# A nanobody against a DUF2218 domain from Actinopolyspora

## The starting design

The target was a DUF2218 domain-containing protein from Actinopolyspora, possibly a single domain of it, and the binder was a nanobody. Nothing was tested in an assay, so all structures and effects on binding are model predictions. Residues are numbered sequentially along each chain, not by an antibody scheme.

Target: MLTSQAEVATERPQRYLAQLCKHFAHKADSEHDEEKGHVEFDVGRCDMHAEDRTLLLRARAEDREGIERVKQVVGTHLERFGARDELAVQWTDAEGS

Starting nanobody: QVQLVESGGGLVQAGGSLRLSCAASRSISSFYFMGWYRQAPGKQRELVADIFSDGFTYYADSVKGRFTIARDNAKNTAYLQMNSLKPEDTAVYYCNAGNIFGKGKSLWGQGTQVTVSS

A model of the two together, with the target as the first chain:
């Protein structure tokens, strides 16, 4: 299992968490509340936690192609949703990834 | 079976433009993502641009403002317009397409050479 994390600085972590989960809900298993959520793709999964001024993202997949695809899909959509807030998603892969 | 075939590569002088095409043997609307990677000799393959079925796009920092990716569902083709080309853009460009909401691995084209001379 490969993993990667991103800490996204934002004053609206709960809003973006909900927006990400809602965007994918019609095509994927996705659930959320005010503080946490997830999106389950067939190629992997992204878990999300809203913290003080931070949205945490944790991507997981069984292989390199899957983890890179989860990172790319989630990161691109979040940056586009948050373009006015200049959101930047920088992934940190787990050691040995 | 779906196949991806790239075309449009070639030799061009710095500052010039090329348009790459990726033709799919069936409707490209069935793919969630389509995109291009590139690989120069001795280097790792890198993502250049992606387009998703919801219309969102991604560009690597090195090509932002110069490259544009698009899909044409009627022609089952994706395009990469490459403007203001630099010698650093020299590489084999590979089309990649697939889905993340269904089963199966992504598909790769055979590659098309782009050479940018100074």
């Amino acid at each position: 299992m490969l993993t990667s994390q991103a800490e996204v600085a934002t004053e609206r972590p709960q809003r973006y968490l909900a927006q990400l989960c809602k965007h994918f809900a019609h095509k994927a298993d996705s659930e959320h509340d005010e503080e946490k959520g997830h999106v389950e793709f067939d190629v992997g999964r992204c878990d999300m936690h809203a913290e003080d001024r931070t949205l945490l993202l944790r991507a997981r997949a069984e292989d390199r192609e899957g983890i890179e695809r989860v990172k790319q899909v989630v990161g691109t959509h979040l940056e586009r949703f948050g373009a006015r807030d200049e959101l930047a998603v920088q992934w940190t892969d787990a050691e040995g990834s | 079976q779906v196949q991806l075939v790239e075309s449009g590569g070639g030799l061009v002088q710095a500052g010039g433009s090329l348009r790459l095409s990726c033709a799919a043997s069936r409707s490209i609307s069935s793919f969630y993502f389509m995109g291009w990677y590139r690989q120069a000799p001795g280097k790792q393959r890198e993502l250049v641009a992606d387009i998703f079925s919801d219309g969102f796009t991604y560009y690597a920092d090195s090509v932002k403002g110069r490259f544009t990716i698009a899909r044409d569902n009627a022609k089952n083709t994706a395009y990469l317009q490459m403007n203001s080309l630099k010698p650093e853009d020299t590489a084999v460009y590979y089309c990649n397409a697939g889905n993340i909401f269904g089963k199966g691995k992504s598909l790769w084209g055979q590659g098309t050479q782009v050479t940018v001379s100074s």

The nanobody lay across a helical face and its neighboring loops. In CDR1, Tyr32 met target Val73 and His77, and Phe33 rested against target Arg69, which also formed a salt bridge with Asp50 of CDR2. Binder Phe52, Asp54 and Phe56 covered the target's His23 and its helix from Val73 to Phe81. In CDR3, Ile100 and Phe101 sat against a largely hydrophobic patch around target Phe41. Each trial mutated the best design so far, called the template.

## CDR3 and the neighboring CDR2 contacts

Trial 1, S53Q/G102D/K103G, was predicted to stabilize the complex. In CDR2, Gln53 only grazed target Lys27, as serine had. In CDR3, Asp102 lost the backbone hydrogen bond that glycine had made to target Asp42, while Gly103 lightly brushed Asp42 and Val43. These contacts did not explain the gain. The variant became the template.

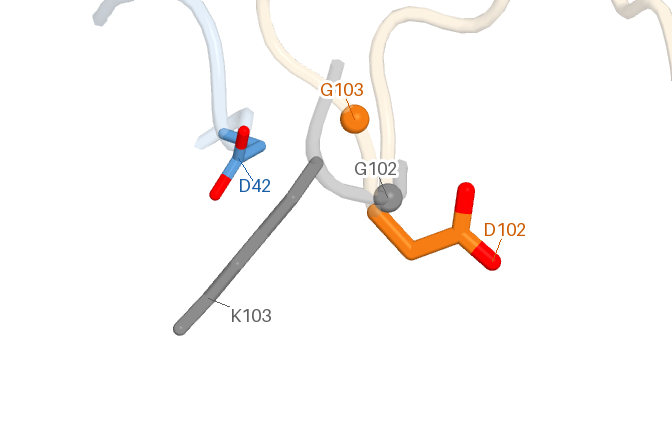
G102D and K103G beside target Asp42, with old side chains in gray, new ones in orange and target residues in blue. The close-ups each come from a single predicted structure, whose polar contacts are dashed; the text goes by what most predictions agree on, which may be fewer bonds.

In trial 2, Y58L/F101Y, predicted binding was sharply reduced. Tyr58 of CDR2 had leaned on target Gln72, and Phe101 had nestled among target Phe24, Lys27, Ala28 and Phe41. The variant could not be placed reliably. An added hydroxyl may have suited that mostly nonpolar pocket poorly, though Leu58 could also have contributed.

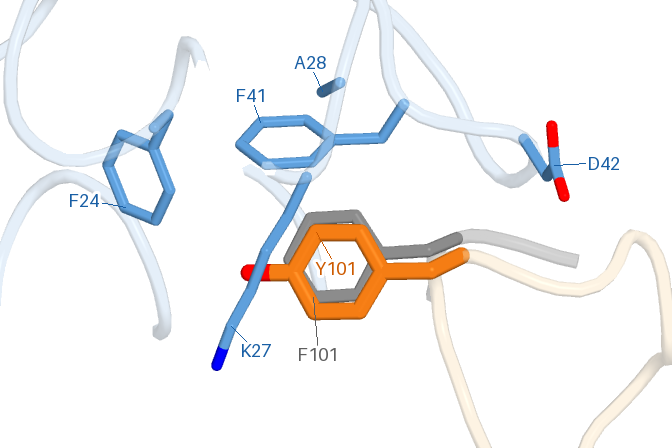
F101Y with target Phe24, Lys27, Ala28, Phe41 and Asp42.

Trial 3, F52L/D102G, came out far behind in the prediction, and its binding mode was uncertain. Binder Phe52 had spanned target Val73, Thr76 and His77, a surface that leucine might cover less fully. Since Gly102 merely restored the starting residue at a lightly touching position, the lost ring was the likelier cause.

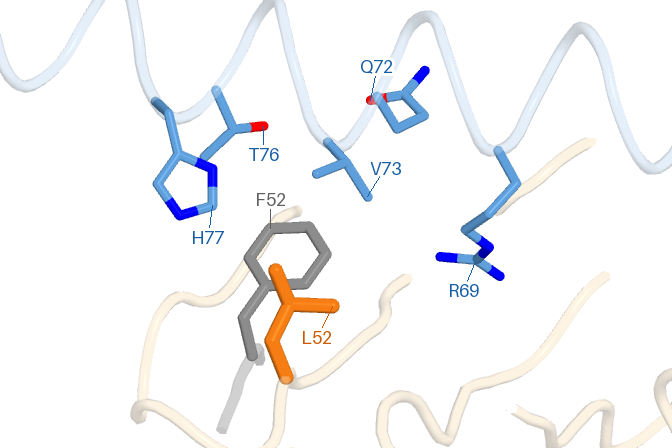
F52L with target Arg69, Gln72, Val73, Thr76 and His77.

The CDR3 pair I100Y/K105T, in trial 4, was expected to hurt badly. Ile100 had fitted between target Phe41, Val43, Arg69 and Val73, its backbone hydrogen-bonded to that of Asp42, and Lys105 had formed a salt bridge with target Asp63. No dependable arrangement emerged. Tyrosine may have been too bulky for the hollow, and threonine lacked the charge for the bridge.

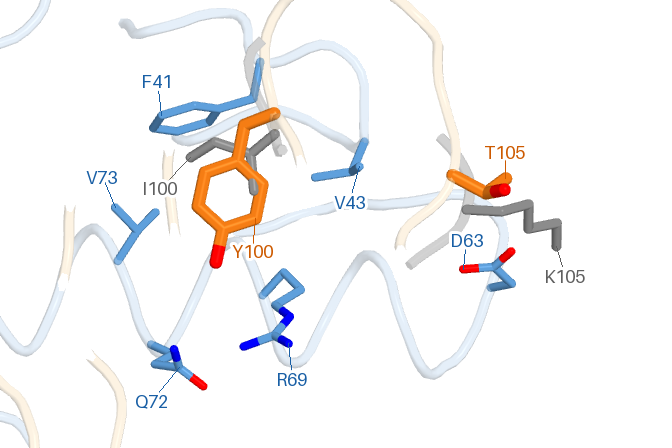
I100Y and K105T with target Phe41, Val43, Asp63, Arg69, Gln72 and Val73.

Trial 5 combined F33L/Y58F/F101Y and was predicted to destabilize the complex severely. It removed the CDR1 ring lying against target Arg69, took the hydroxyl off the ring beside target Gln72, and again added one at the Phe24 pocket. The model found no convincing fit. A second loss involving Tyr101 cast suspicion on it without isolating it.

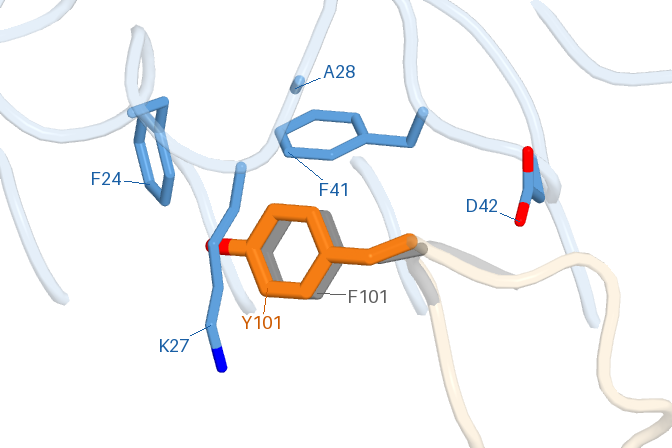
F101Y among target Phe24, Lys27, Ala28, Phe41 and Asp42.

## The histidines and the Phe41 patch

F33Y/D54Y, trial 6, was expected to be a much weaker binder. Tyr33 still lay against target Arg69, but Tyr54 only rested on target His23, where aspartate had hydrogen-bonded to both His23 and His77. Binder Tyr32 shifted its packing from Val73 to His77, and Gly103 gained a backbone hydrogen bond to Asp42. A compact carboxylate probably suited the histidine pair better than a large ring.

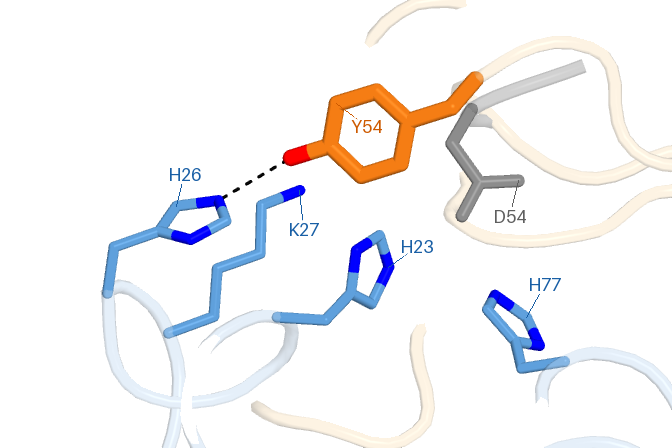
D54Y with target His23, His26, Lys27 and His77.

Trial 7 introduced D50S/I100H/F101Y, and predicted binding fell steeply. Serine could not reproduce binder Asp50's salt bridge with target Arg69, and both hydrophobic CDR3 residues at the Phe41 patch became more polar. Burying polar groups without partners is costly, which may explain the result, but the placement was too uncertain to tell.

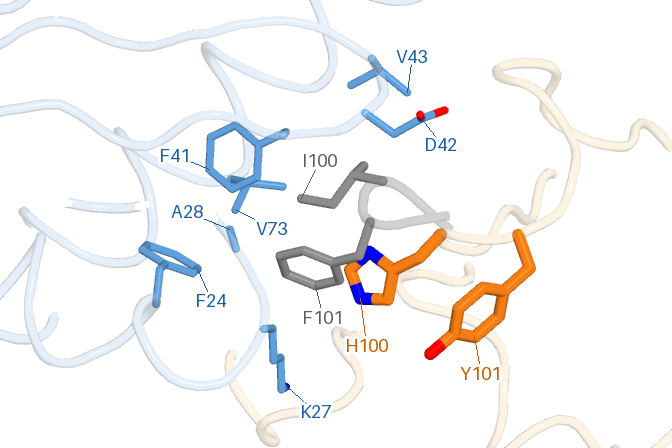
F101Y and I100H, laid onto the earlier design's pose, with target Phe24, Lys27, Ala28, Phe41, Asp42, Val43 and Val73.

With F33L/I100V, trial 8 finished well behind the template in the prediction. Leu33 still touched target Arg69, and Val100 kept all of isoleucine's partners. Elsewhere, however, binder Asp50 lost its salt bridge and Phe101 slipped away from target Phe24 and Ala28, although residues 102 and 103 gained backbone hydrogen bonds to Asp42. The interface seemed to have shifted, perhaps because leucine supported Arg69 less well than a flat ring.

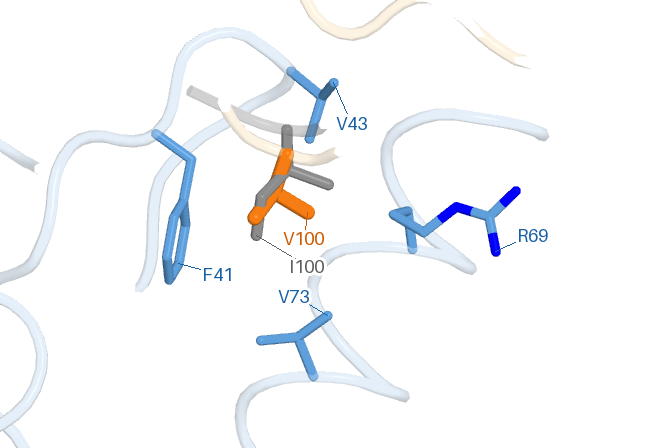
I100V with target Phe41, Val43, Arg69 and Val73.

In trial 9, N96G/G104R was expected to hurt considerably, and the binder's position was left unresolved. Both CDR3 residues had made only slight contact in the template, Asn96 with target Arg69 and Gly104 with Asp42 and Val43. That explained little. Removing one side chain and adding a long one in place of glycine may have altered the loop's shape.

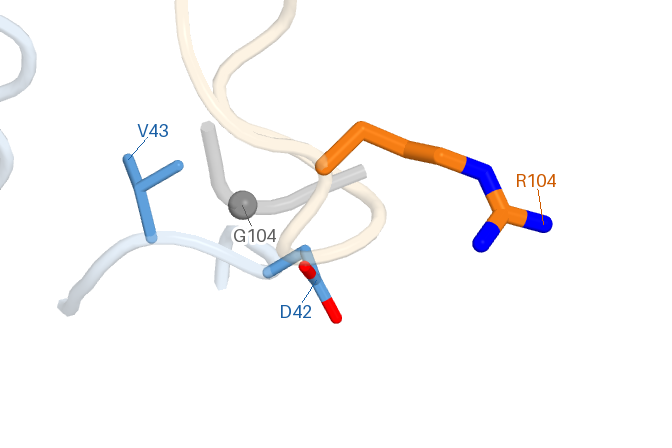
G104R, laid onto the earlier design's pose, with target Asp42 and Val43.

## The helical face from Arg69 to Phe81

Trial 10, F33L/D50G/F56N, was predicted to destabilize the complex strongly. Leu33 stayed against target Arg69, while Gly50 gave up the salt bridge and made no lasting contact. Asn56 hydrogen-bonded to target His77 and Arg80 but lost phenylalanine's packing against His77 and Phe81, and binder Asp54 also stopped packing against His77. New hydrogen bonds from binder residues 102, 103 and 106 apparently did not make up for the lost surface.

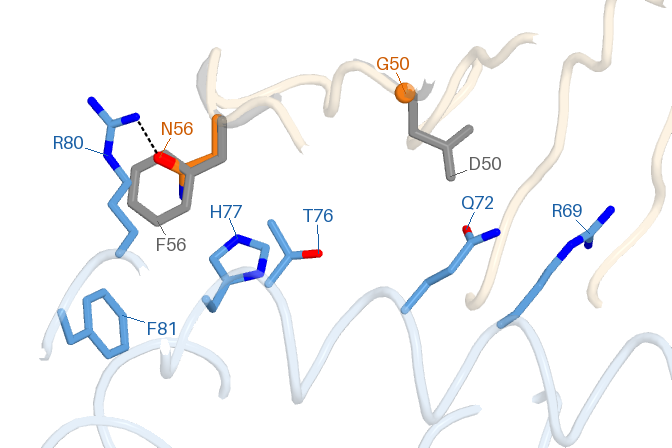
F56N and D50G with target Arg69, Gln72, Thr76, His77, Arg80 and Phe81.

Predicted binding was greatly reduced by F33N/K105P in trial 11. Asn33 remained next to target Arg69 but offered no aromatic face for its charged group. Pro105 abandoned the salt bridge to target Asp63 and may have constrained the CDR3 backbone. Either change could have accounted for the loss.

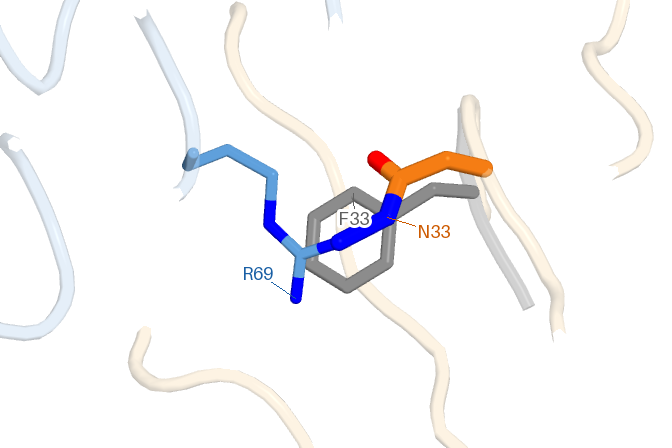
F33N beside target Arg69.

Trial 12, Y32H/Y58D, was expected to bind far more weakly and gave no trustworthy complex. In the template, Tyr32 had lain against target Val73 and hydrogen-bonded to His77, while Tyr58 covered Gln72. Shorter, more polar residues probably could not supply the same reach and surface.

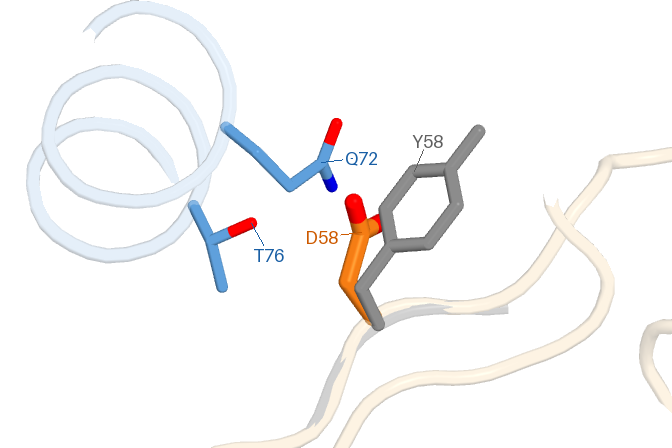
Y58D, laid onto the earlier design's pose, with target Gln72 and Thr76.

Trial 13, F56M/D102Y, came out ahead in the prediction. Met56 kept phenylalanine's contacts with target His77, Arg80 and Phe81, suggesting that a flexible hydrophobic chain served as well as a ring. Tyr102 only skimmed target Asp42, as aspartate had, but removed a negative charge beside it. Either might have helped, and both were carried into the new template.

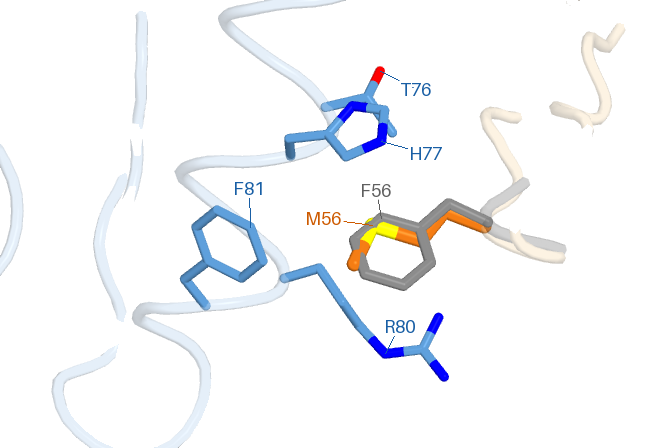
F56M with target Thr76, His77, Arg80 and Phe81.

The CDR1 mutations Y32P/F33H, in trial 14, were predicted to be highly destabilizing. Proline could not replace Tyr32's hydrogen bond to target His77 and offered less surface to Val73, while histidine put a smaller, more polar ring beside Arg69. The model could not settle the variant's position, so these explanations stayed tentative.

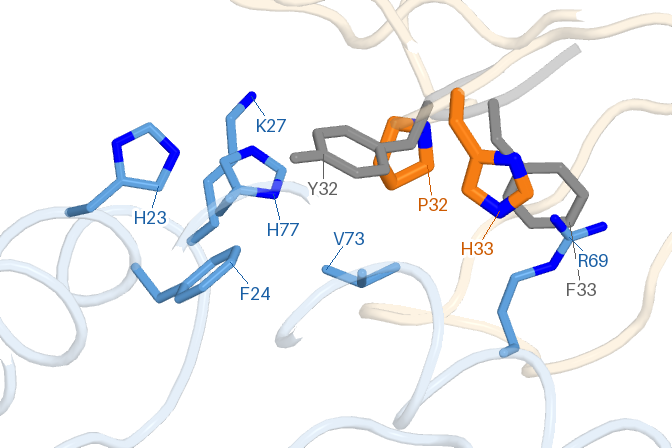
Y32P and F33H with target His23, Phe24, Lys27, Arg69, Val73 and His77.

In trial 15, D50N/I100V, predicted binding was improved. Asn50 exchanged the salt bridge with target Arg69 for a hydrogen bond to Gln72, and Val100 preserved isoleucine's packing and backbone bond. Framework Tyr37 also gained a hydrogen bond to Gln72, binder Tyr58 moved from Gln72 to Thr76, and Asp54 packed against target His23. The salt bridge was thus dispensable here, and valine alone seemed unlikely to explain trial 8. This variant became the template.

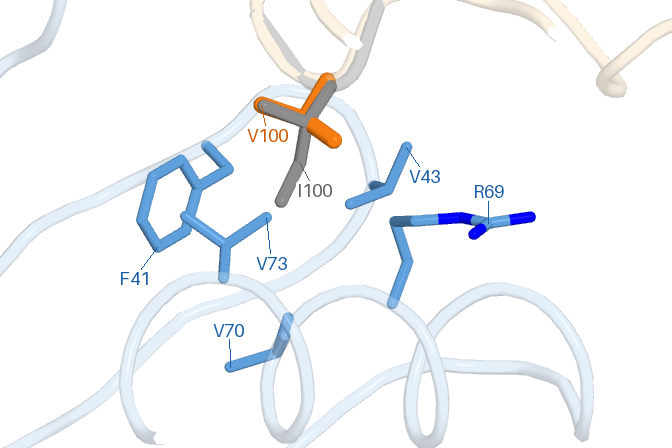
I100V with target Phe41, Val43, Arg69, Val70 and Val73.

Trial 16, M56R/F101A, was expected to be a far weaker binder, with no reliable placement. Arginine brought a positive charge to where Met56 had touched target His77, Arg80 and Phe81, and alanine removed the CDR3 ring from the Phe24 pocket. Repulsion from Arg80 and an emptied pocket were both plausible causes.

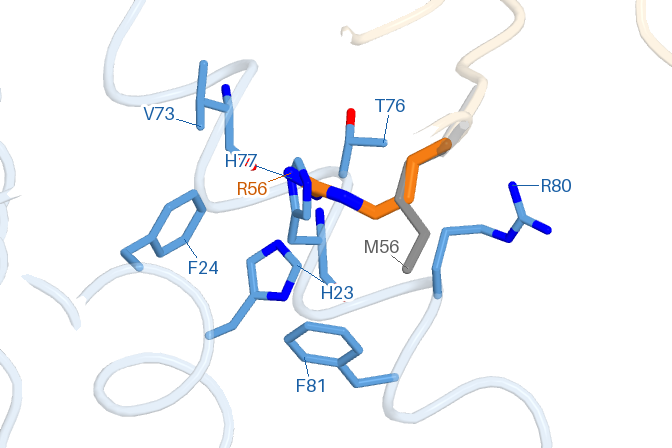
M56R, laid onto the earlier design's pose, with target His23, Phe24, Val73, Thr76, His77, Arg80 and Phe81.

## The resulting interface

The best design came from trial 15 and carried D50N/S53Q/F56M/I100V/G102Y/K103G relative to the start. It came out far ahead of the starting nanobody in the prediction, with a confidently modelled interface in which binder Gln53 hydrogen-bonded to target Lys27 and Thr57 to Arg80.

Final nanobody: QVQLVESGGGLVQAGGSLRLSCAASRSISSFYFMGWYRQAPGKQRELVANIFQDGMTYYADSVKGRFTIARDNAKNTAYLQMNSLKPEDTAVYYCNAGNVFYGGKSLWGQGTQVTVSS

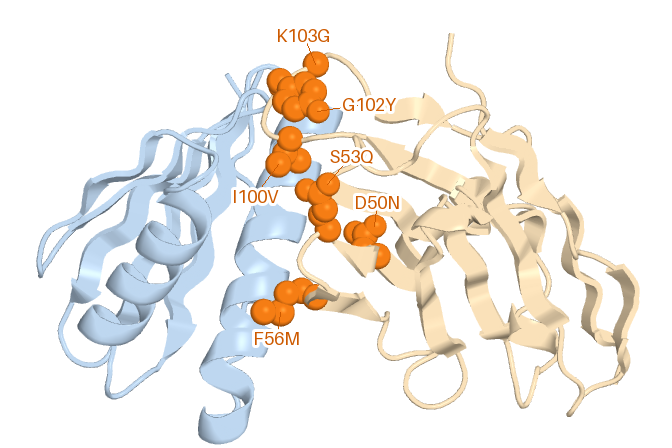
The whole final complex, with the target in pale blue, the binder in pale orange and side chains that differ from the start as orange spheres.

## What the predictions favored

Because mutations always came in groups, these preferences are inferences. At the target's Phe41 patch, the predictions favored a branched aliphatic residue at binder position 100, with its backbone bonded to Asp42, and phenylalanine at 101. Along the helix they favored aromatic residues: Tyr32 and Phe52 over target Val73, Phe33 against Arg69, and Tyr58 near Gln72 and Thr76. Position 56 suited a hydrophobic side chain, either methionine or phenylalanine, beside target Phe81.

The favored polar contacts were binder Asp54 with target His23 and His77, and binder Lys105 with target Asp63. Position 50 accommodated aspartate facing Arg69 or, in the best design, asparagine facing Gln72. The peripheral positions 53, 102 and 103 tolerated change.

The predictions argued for avoiding larger or more polar residues at 100 and 101, any of the tested replacements for Phe33, smaller side chains in place of the rings at 32, 52, 58 and 101, and a positive charge beside target Arg80.